The nanobody covered a patch of strands, loops and helical turns on ADP-ribose pyrophosphatase from Alphaproteobacteria, a surface where hydrophobic side chains lay among acidic residues and exposed backbone. All structures and effects described here were computed by a prediction model, not measured, and real binding may differ.

Target sequence: MQFKIIDQKRTWDGYCKIDVYRLQHDRFDGSQSNILEREILERGHAVAVLPYDPVRDEVVLIEQFRPGTISVQAGNPDMPVWLTEIVAGIIEDGETAEDVARRETNEEAGCTIIGTPELISHYYVTPGCSSETVTLYYGQVDTTNVGGLHGVADEGEDIRVFTVSAEECFAMLQNGQLCNAMTTIAVQWLMLNRDRLRQNSGA

Starting nanobody, numbered sequentially along its chain like the target: QLQLVESGGGLVQAGGSLRLSCTASGSTLDMGWFRQGPGKEREFVASIRVGNGITYYVDSVKGRFTISRDNAKNTLYLQMNSLKSEDTAVYYCAALYIYRGSLKIHWGKGTRVTVSS

Computed backbone of the complex, before any changes:
């Protein structure tokens, strides 16, 4: 099964980059497709981290404004525009995925990954129209001093950090309160792997 | 809706003791106390993480104040011993809770503590 790029134009080059491809590909019956024109979002690749303390059985979550949700809320006011999520950031030149996992966990959540992060998944986000991939890790952390009233600031922060029990985190997912894909995947993975992680930590 | 009901403030001589209480009407992640003294900003005093019981104190009250929680009554206590004039403030109960997937902070109305020399 093969494909060819007939033409590729960068039609927008801002923060987001839009390429228009003219494509032809093999079909499963052995024929070739017509020439197709497709708009593809080229935006780089992300690393996400589930920060979890298996000793205390606690998950670190962050809350931040997500402008991509604005138009959805216009049609459905119950959908949030400040999302509760796991840690994530874009891979920059010269970084490995593990470098990003450590940096973003420290910068966004104020905690440090203990040992080597464990790969959960590497996947396409929206392959019909975007090239973005996510490398998703589990990162063991110590939640003792992460979040809480003692760290509350009066000033407006762009990112809020808080710690919840694993059971409360699962309930948030089940109630539709965690509604981005990487957080959903990570928390579902934790539901399947929590007992293993807790046994390995001596919990 | 989360509600917080505070009590226990009053006038006390330096070196004396008071116990503040705060009853919450719902589930919380953290509960704690802040205070605002005359001409000062509101400051953190003490908190307890409800799920695991870990406590936090500002340095100026360590060894003198003890925060605790009665799970059955859903009531937070602040035992204040060896009170000093600089402890004079309005004390606010505060709670962190989750509402519709978002972290919220709720503040009590406050209770006044006056420490006389």
């Amino acid at each position: 099964m093969q494909f060819k790029i007939i033409d590729q134009k960068r039609t927008w080059d801002g923060y987001c980059k839009i390429d228009v491809y003219r494509l032809q590909h093999d079909r499963f019956d052995g024929s070739q497709s017509n020439i197709l024109e497709r708009e593809i979002l080229e935006r780089g690749h992300a690393v996400a981290v589930l920060p979890y303390d298996p000793v205390r059985d606690e998950v670190v979550l962050i809350e931040q404004f997500r402008p991509g949700t604005i138009s959805v809320q216009a049609g459905n006011p119950d959908m949030p525009v400040w999302l509760t999520e796991i840690v994530a950031g874009i891979i920059e030149d010269g970084e490995t995925a593990e470098d990003v996992a450590r940096r973003e966990t420290n910068e966004e959540a104020g905690c440090t990954i203990i040992g080597t992060p464990e790969l959960i998944s590497h996947y396409y986000v929206t392959p019909g129209c975007s090239s973005e991939t996510v490398t998703l890790y589990y990162g063991q952390v110590d939640t003792t001093n992460v979040g809480g009233l003692h760290g509350v600031a009066d000033e407006g922060e762009d990112i809020r950090v808080f710690t919840v029990s694993a059971e409360e985190c699962f309930a948030m997912l089940q109630n539709g309160q965690l509604c981005n894909a990487m957080t959903t995947i990570a928390v579902q993975w934790l539901m399947l792997n929590r007992d293993r992680l807790r046994q390995n930590s001596g919990a | 809706q989360l509600q917080l009901v505070e009590s226990g403030g009053g006038l006390v001589q330096a070196g004396g003791s008071l116990r503040l209480s705060c009853t919450a009407s719902g589930s919380t992640l953290d509960m704690g106390w802040f205070r605002q003294g005359p001409g000062k900003e509101r400051e953190f005093v003490a908190s307890i993480r409800v799920g695991n019981g870990i406590t936090y104190y500002v340095d100026s009250v360590k060894g003198r104040f003890t925060i605790s929680r009665d799970n059955a009554k859903n009531t937070l206590y602040l035992q204040m011993n060896s009170l000093k004039s600089e402890d004079t403030a309005v004390y606010y109960c505060a709670a962190l809770y989750i509402y519709r997937g978002s972290l919220k902070i709720h503040w009590g109305k406050g209770t006044r503590v006056t420490v006389s020399s």

At the start, target L149 projected from a helical segment into a hollow lined by binder D30, F34, F44, S47, A94, L96 and I105. On one side, the nanobody's CDR2 met E58 on a target strand. On the other, CDR3 ran across target F162 toward E63 and T84. Each design made one edit to the template, meaning the best sequence up to that point.

G51H put an imidazole into CDR2, where the glycine had made no steady contact with the target. Its effect on binding was evaluated, and the prediction was favorable. H51 hydrogen-bonded to target E58 and rested against both E58 and S165, so it probably helped by filling unused space with a partner for the carboxylate. This design became the template.

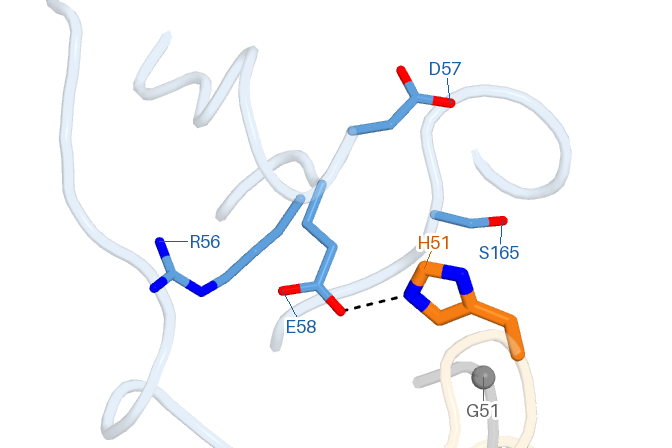
G51H near target R56, D57, E58 and S165, with the old side chain in gray, the new one in orange and target residues in blue. Each close-up shows one of several predicted models, with close polar atoms joined by dashes; some don't hold up in repeat predictions, and the text doesn't count them.

N52G removed the neighboring amide, which also hydrogen-bonded to target E58. Compared with the template, the variant showed a large loss in predicted affinity. It could not be placed reliably on the target, leaving no new contacts to inspect. Loss of the hydrogen bond and a more flexible loop could both have contributed.

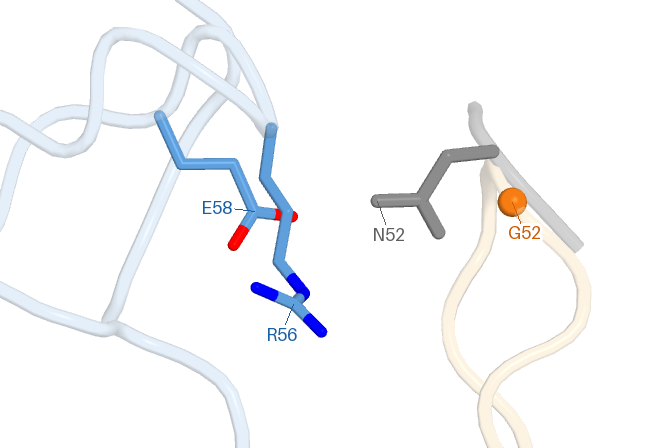
N52G beside target R56 and E58.

D30G stripped a CDR1 side chain that lay against target L149 and hydrogen-bonded to its backbone. Under this edit, modelled affinity fell sharply. The glycine only grazed L149, and binder L29 and I54 lost their respective contacts with target V164 and R56. The aspartate may therefore have helped seat the whole nanobody.

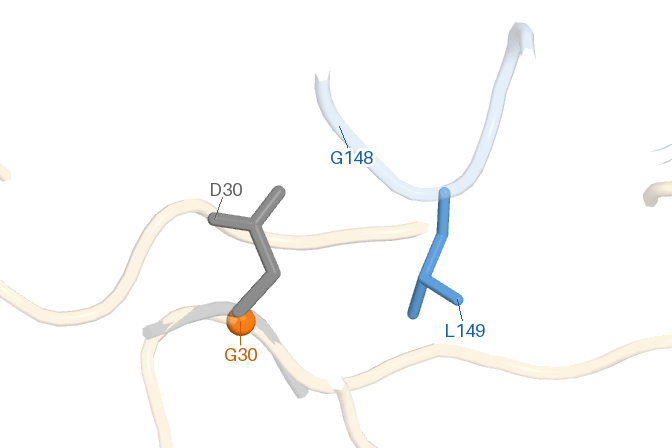
D30G with target G148 and L149.

S47M lengthened a small framework residue that touched target L149. The calculation gave much weaker binding. Methionine still reached L149, and fresh contacts formed with target V152 and A153, but binder D30 and F44 no longer packed against the leucine and L29 left target V164. The extra bulk seems to have shifted the target within an already filled hollow.

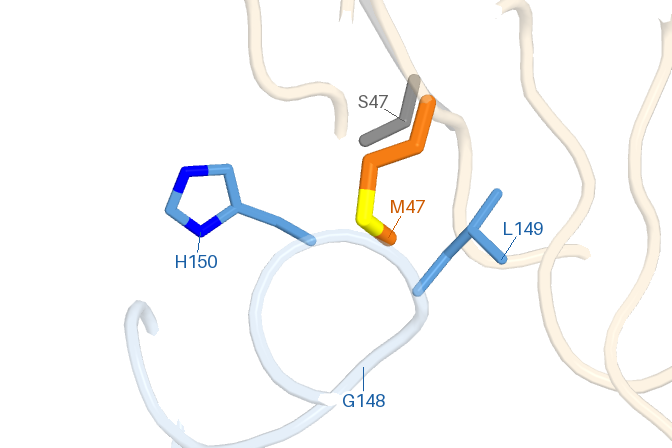
S47M alongside target G148, L149 and H150.

H51I exchanged the histidine that engaged target E58 and S165 for a branched hydrocarbon. The predicted effect on binding was strongly unfavorable. Isoleucine hardly reached E58, and although binder I54 picked up target T144, R49 came away from target T163 and I98 from M172. A side chain unable to hydrogen-bond was presumably a poor neighbor for the carboxylate.

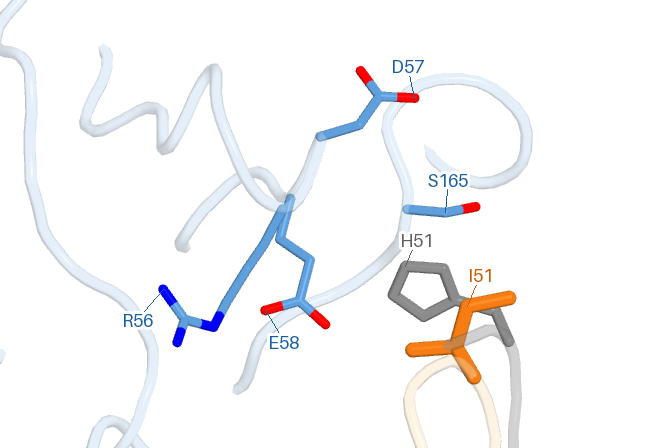
H51I among target R56, D57, E58 and S165.

D30E added a methylene to the acid that held the backbone of target L149. This variant showed essentially no change in predicted affinity. Glutamate preserved the hydrogen bond and lay against target G148 as well as L149, suggesting that either length could position the carboxylate. The template kept its aspartate.

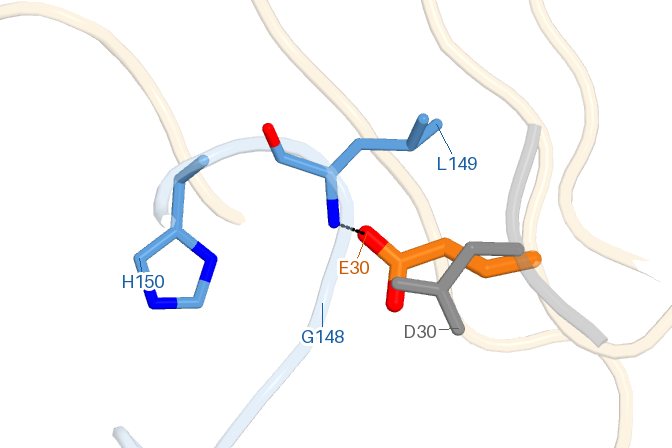
D30E next to target G148, L149 and H150.

G101K placed a long, charged side chain on a CDR3 glycine whose backbone hydrogen-bonded to target T84. With it, expected affinity went down. The lysine met target Q177, but the T84 bond disappeared, along with the bond from binder S102 to target E63 and the packing of I98 and I54 against target F162 and R56. Glycine probably allowed a loop conformation that lysine disturbed.

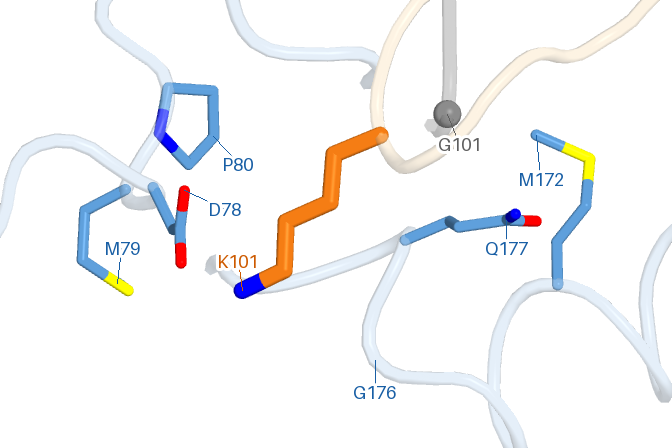
G101K with target D78, M79, P80, M172, G176 and Q177.

R100N replaced the adjacent arginine, which formed a salt bridge with D78 in a target loop. Computed binding was about the same. Asparagine gave up the bridge and merely brushed target Q177, so the ion pair apparently added little, as is common where water competes for the charges. The edit was not carried forward.

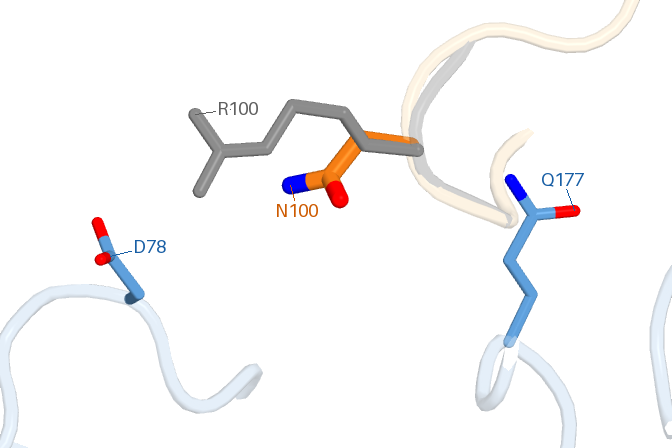
R100N near target D78 and Q177.

R49W put an indole in place of a CDR2 arginine that paired with target E58, leaned on T163 and hydrogen-bonded to the backbone of T143 and V146. On evaluation, the prediction for binding was very unfavorable. No dependable arrangement of the complex emerged. Tryptophan lacks the charge and the spread of donors of a guanidinium group, and likely could not link the target's strand and loop in the same way.

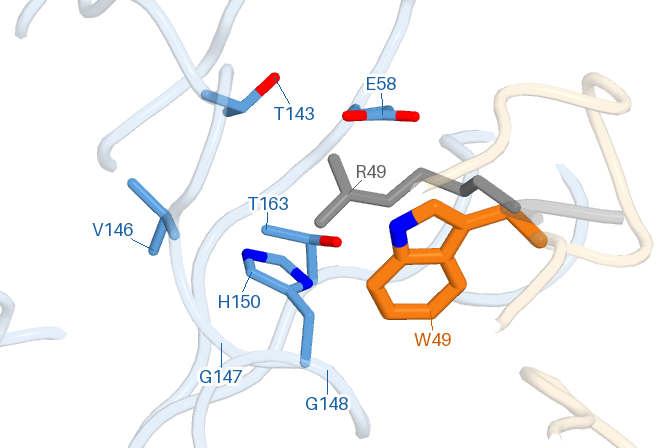
R49W amid target E58, T143, V146, G147, G148, H150 and T163.

D30S offered a hydroxyl where the carboxylate had bonded to the backbone of target L149. Against the template, the variant suffered a large loss of modelled affinity. Serine still touched the leucine but made no hydrogen bond to it, and binder A94 lost contact with it. Taken with glycine and glutamate, this suggested that position 30 needed to reach the backbone with an acceptor.

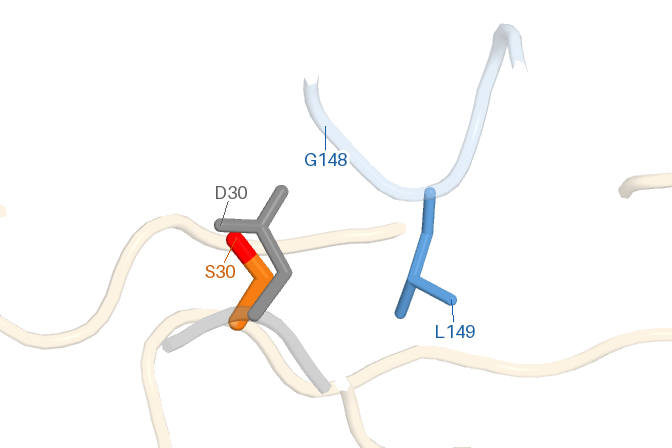
D30S beside target G148 and L149.

R100P introduced a rigid ring at the CDR3 position that paired with target D78. Predicted affinity dropped steeply under this edit. Proline scarcely met target Q177, while binder S102 lost its bond to target E63, and I98 and L29 parted from target F162 and V164. Since asparagine had shed the salt bridge without evident cost, distortion of the loop backbone was the likelier cause.

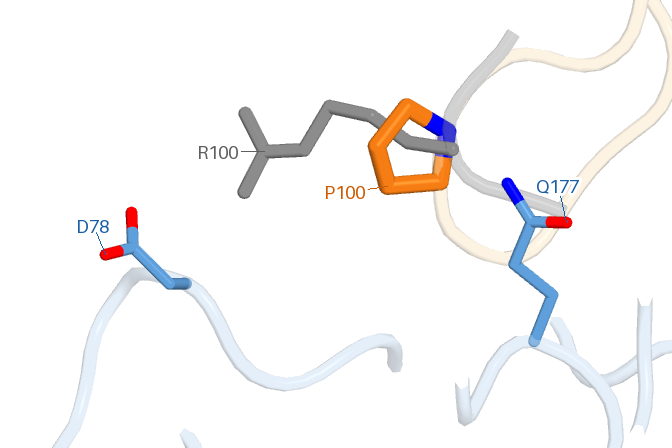
R100P with target D78 and Q177.

G32W placed the largest side chain at a framework glycine that was only just in contact with target L149. Binding was computed to be far weaker. The variant had no trustworthy docked position, so contacts could not explain the result, but an indole here would plausibly take up the room needed by the leucine.

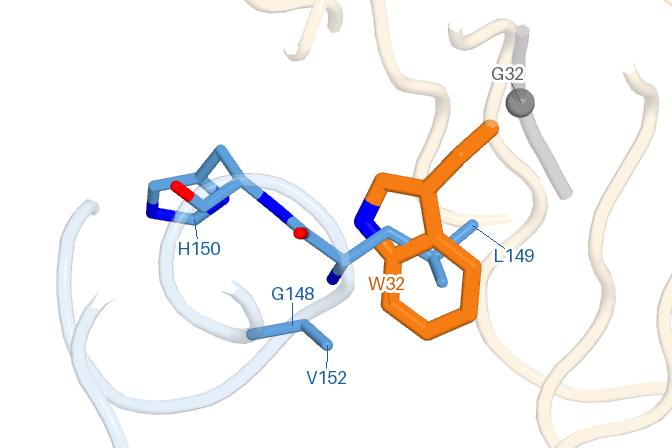
G32W, superimposed on the template's pose, with target G148, L149, H150 and V152.

L103P put proline in place of a CDR3 leucine that lay against target R160 and F162 and made a backbone hydrogen bond to R160. The predicted effect on binding was favorable. P103 let go of R160, kept F162 and reached target I159. Binder L96 and I105 also closed onto I159, and R42 met target E155. The ring may have settled the loop into a shape whose packing outweighed the lost bond. The template now carried G51H+L103P.

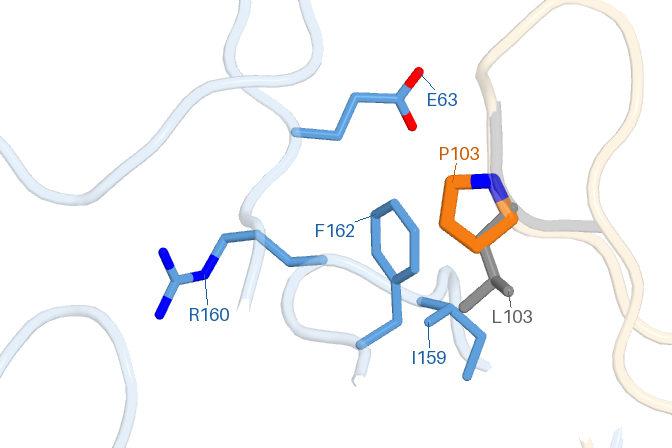
L103P near target E63, I159, R160 and F162.

D30E was tried again on this template, where the aspartate still bonded to the backbone of target L149. The variant showed no appreciable change in expected affinity. Glutamate again kept the bond and added target G148, though binder R49 and L96 lost their packing against target T163 and I159. These small shifts may have offset one another, and D30 stayed.

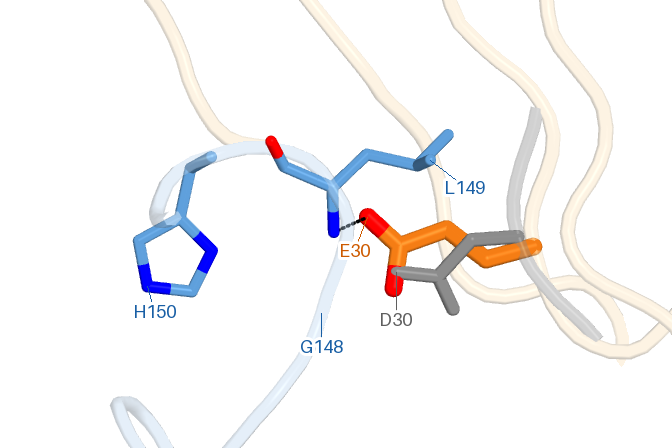
D30E alongside target G148, L149 and H150.

L29F enlarged the CDR1 leucine that rested on V164 in a target strand. Under this edit, computed affinity declined. Phenylalanine still touched V164, but binder F34, R42 and L96 lost target V152, E155 and I159, respectively. The larger ring perhaps tilted the nanobody away from those more distant contacts.

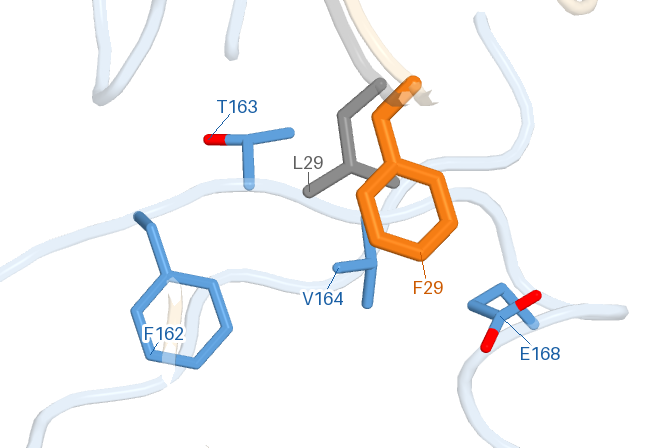
L29F with target F162, T163, V164 and E168.

The best design overall was G51H+L103P, which had a confidently modelled interface and was predicted to bind far better than the starting nanobody.

Final sequence: QLQLVESGGGLVQAGGSLRLSCTASGSTLDMGWFRQGPGKEREFVASIRVHNGITYYVDSVKGRFTISRDNAKNTLYLQMNSLKSEDTAVYYCAALYIYRGSPKIHWGKGTRVTVSS

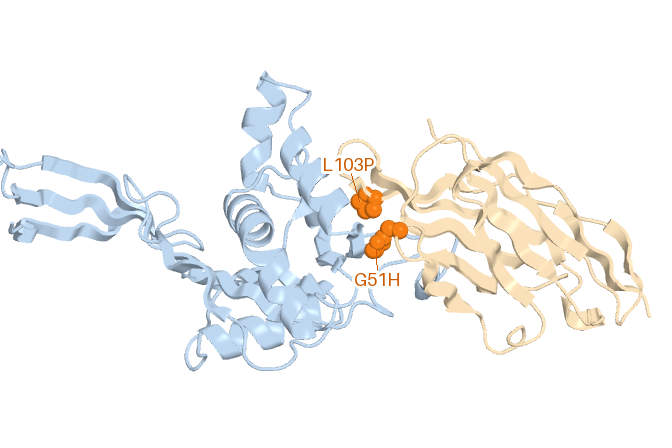
The whole final complex, with the target in pale blue, the binder in pale orange and the side chains of G51H+L103P as orange spheres.

The predictions favored a binder that enclosed target L149 without crowding it. That meant small residues at binder positions 32 and 47, hydrophobic walls from F34, F44, A94, L96 and I105, and aspartate or glutamate at 30 to bond to the leucine's backbone. Around target E58 they favored hydrogen-bond donors: arginine at binder position 49, histidine at 51 and asparagine at 52. In CDR3 they preferred glycine at 101 and proline at 103, the latter against target I159 and F162, while the charge at 100 appeared dispensable. The things to avoid in the binder were added bulk at 29, 32 or 47, glycine or serine at 30, loss of the polar groups facing E58, lysine at 101 and proline at 100.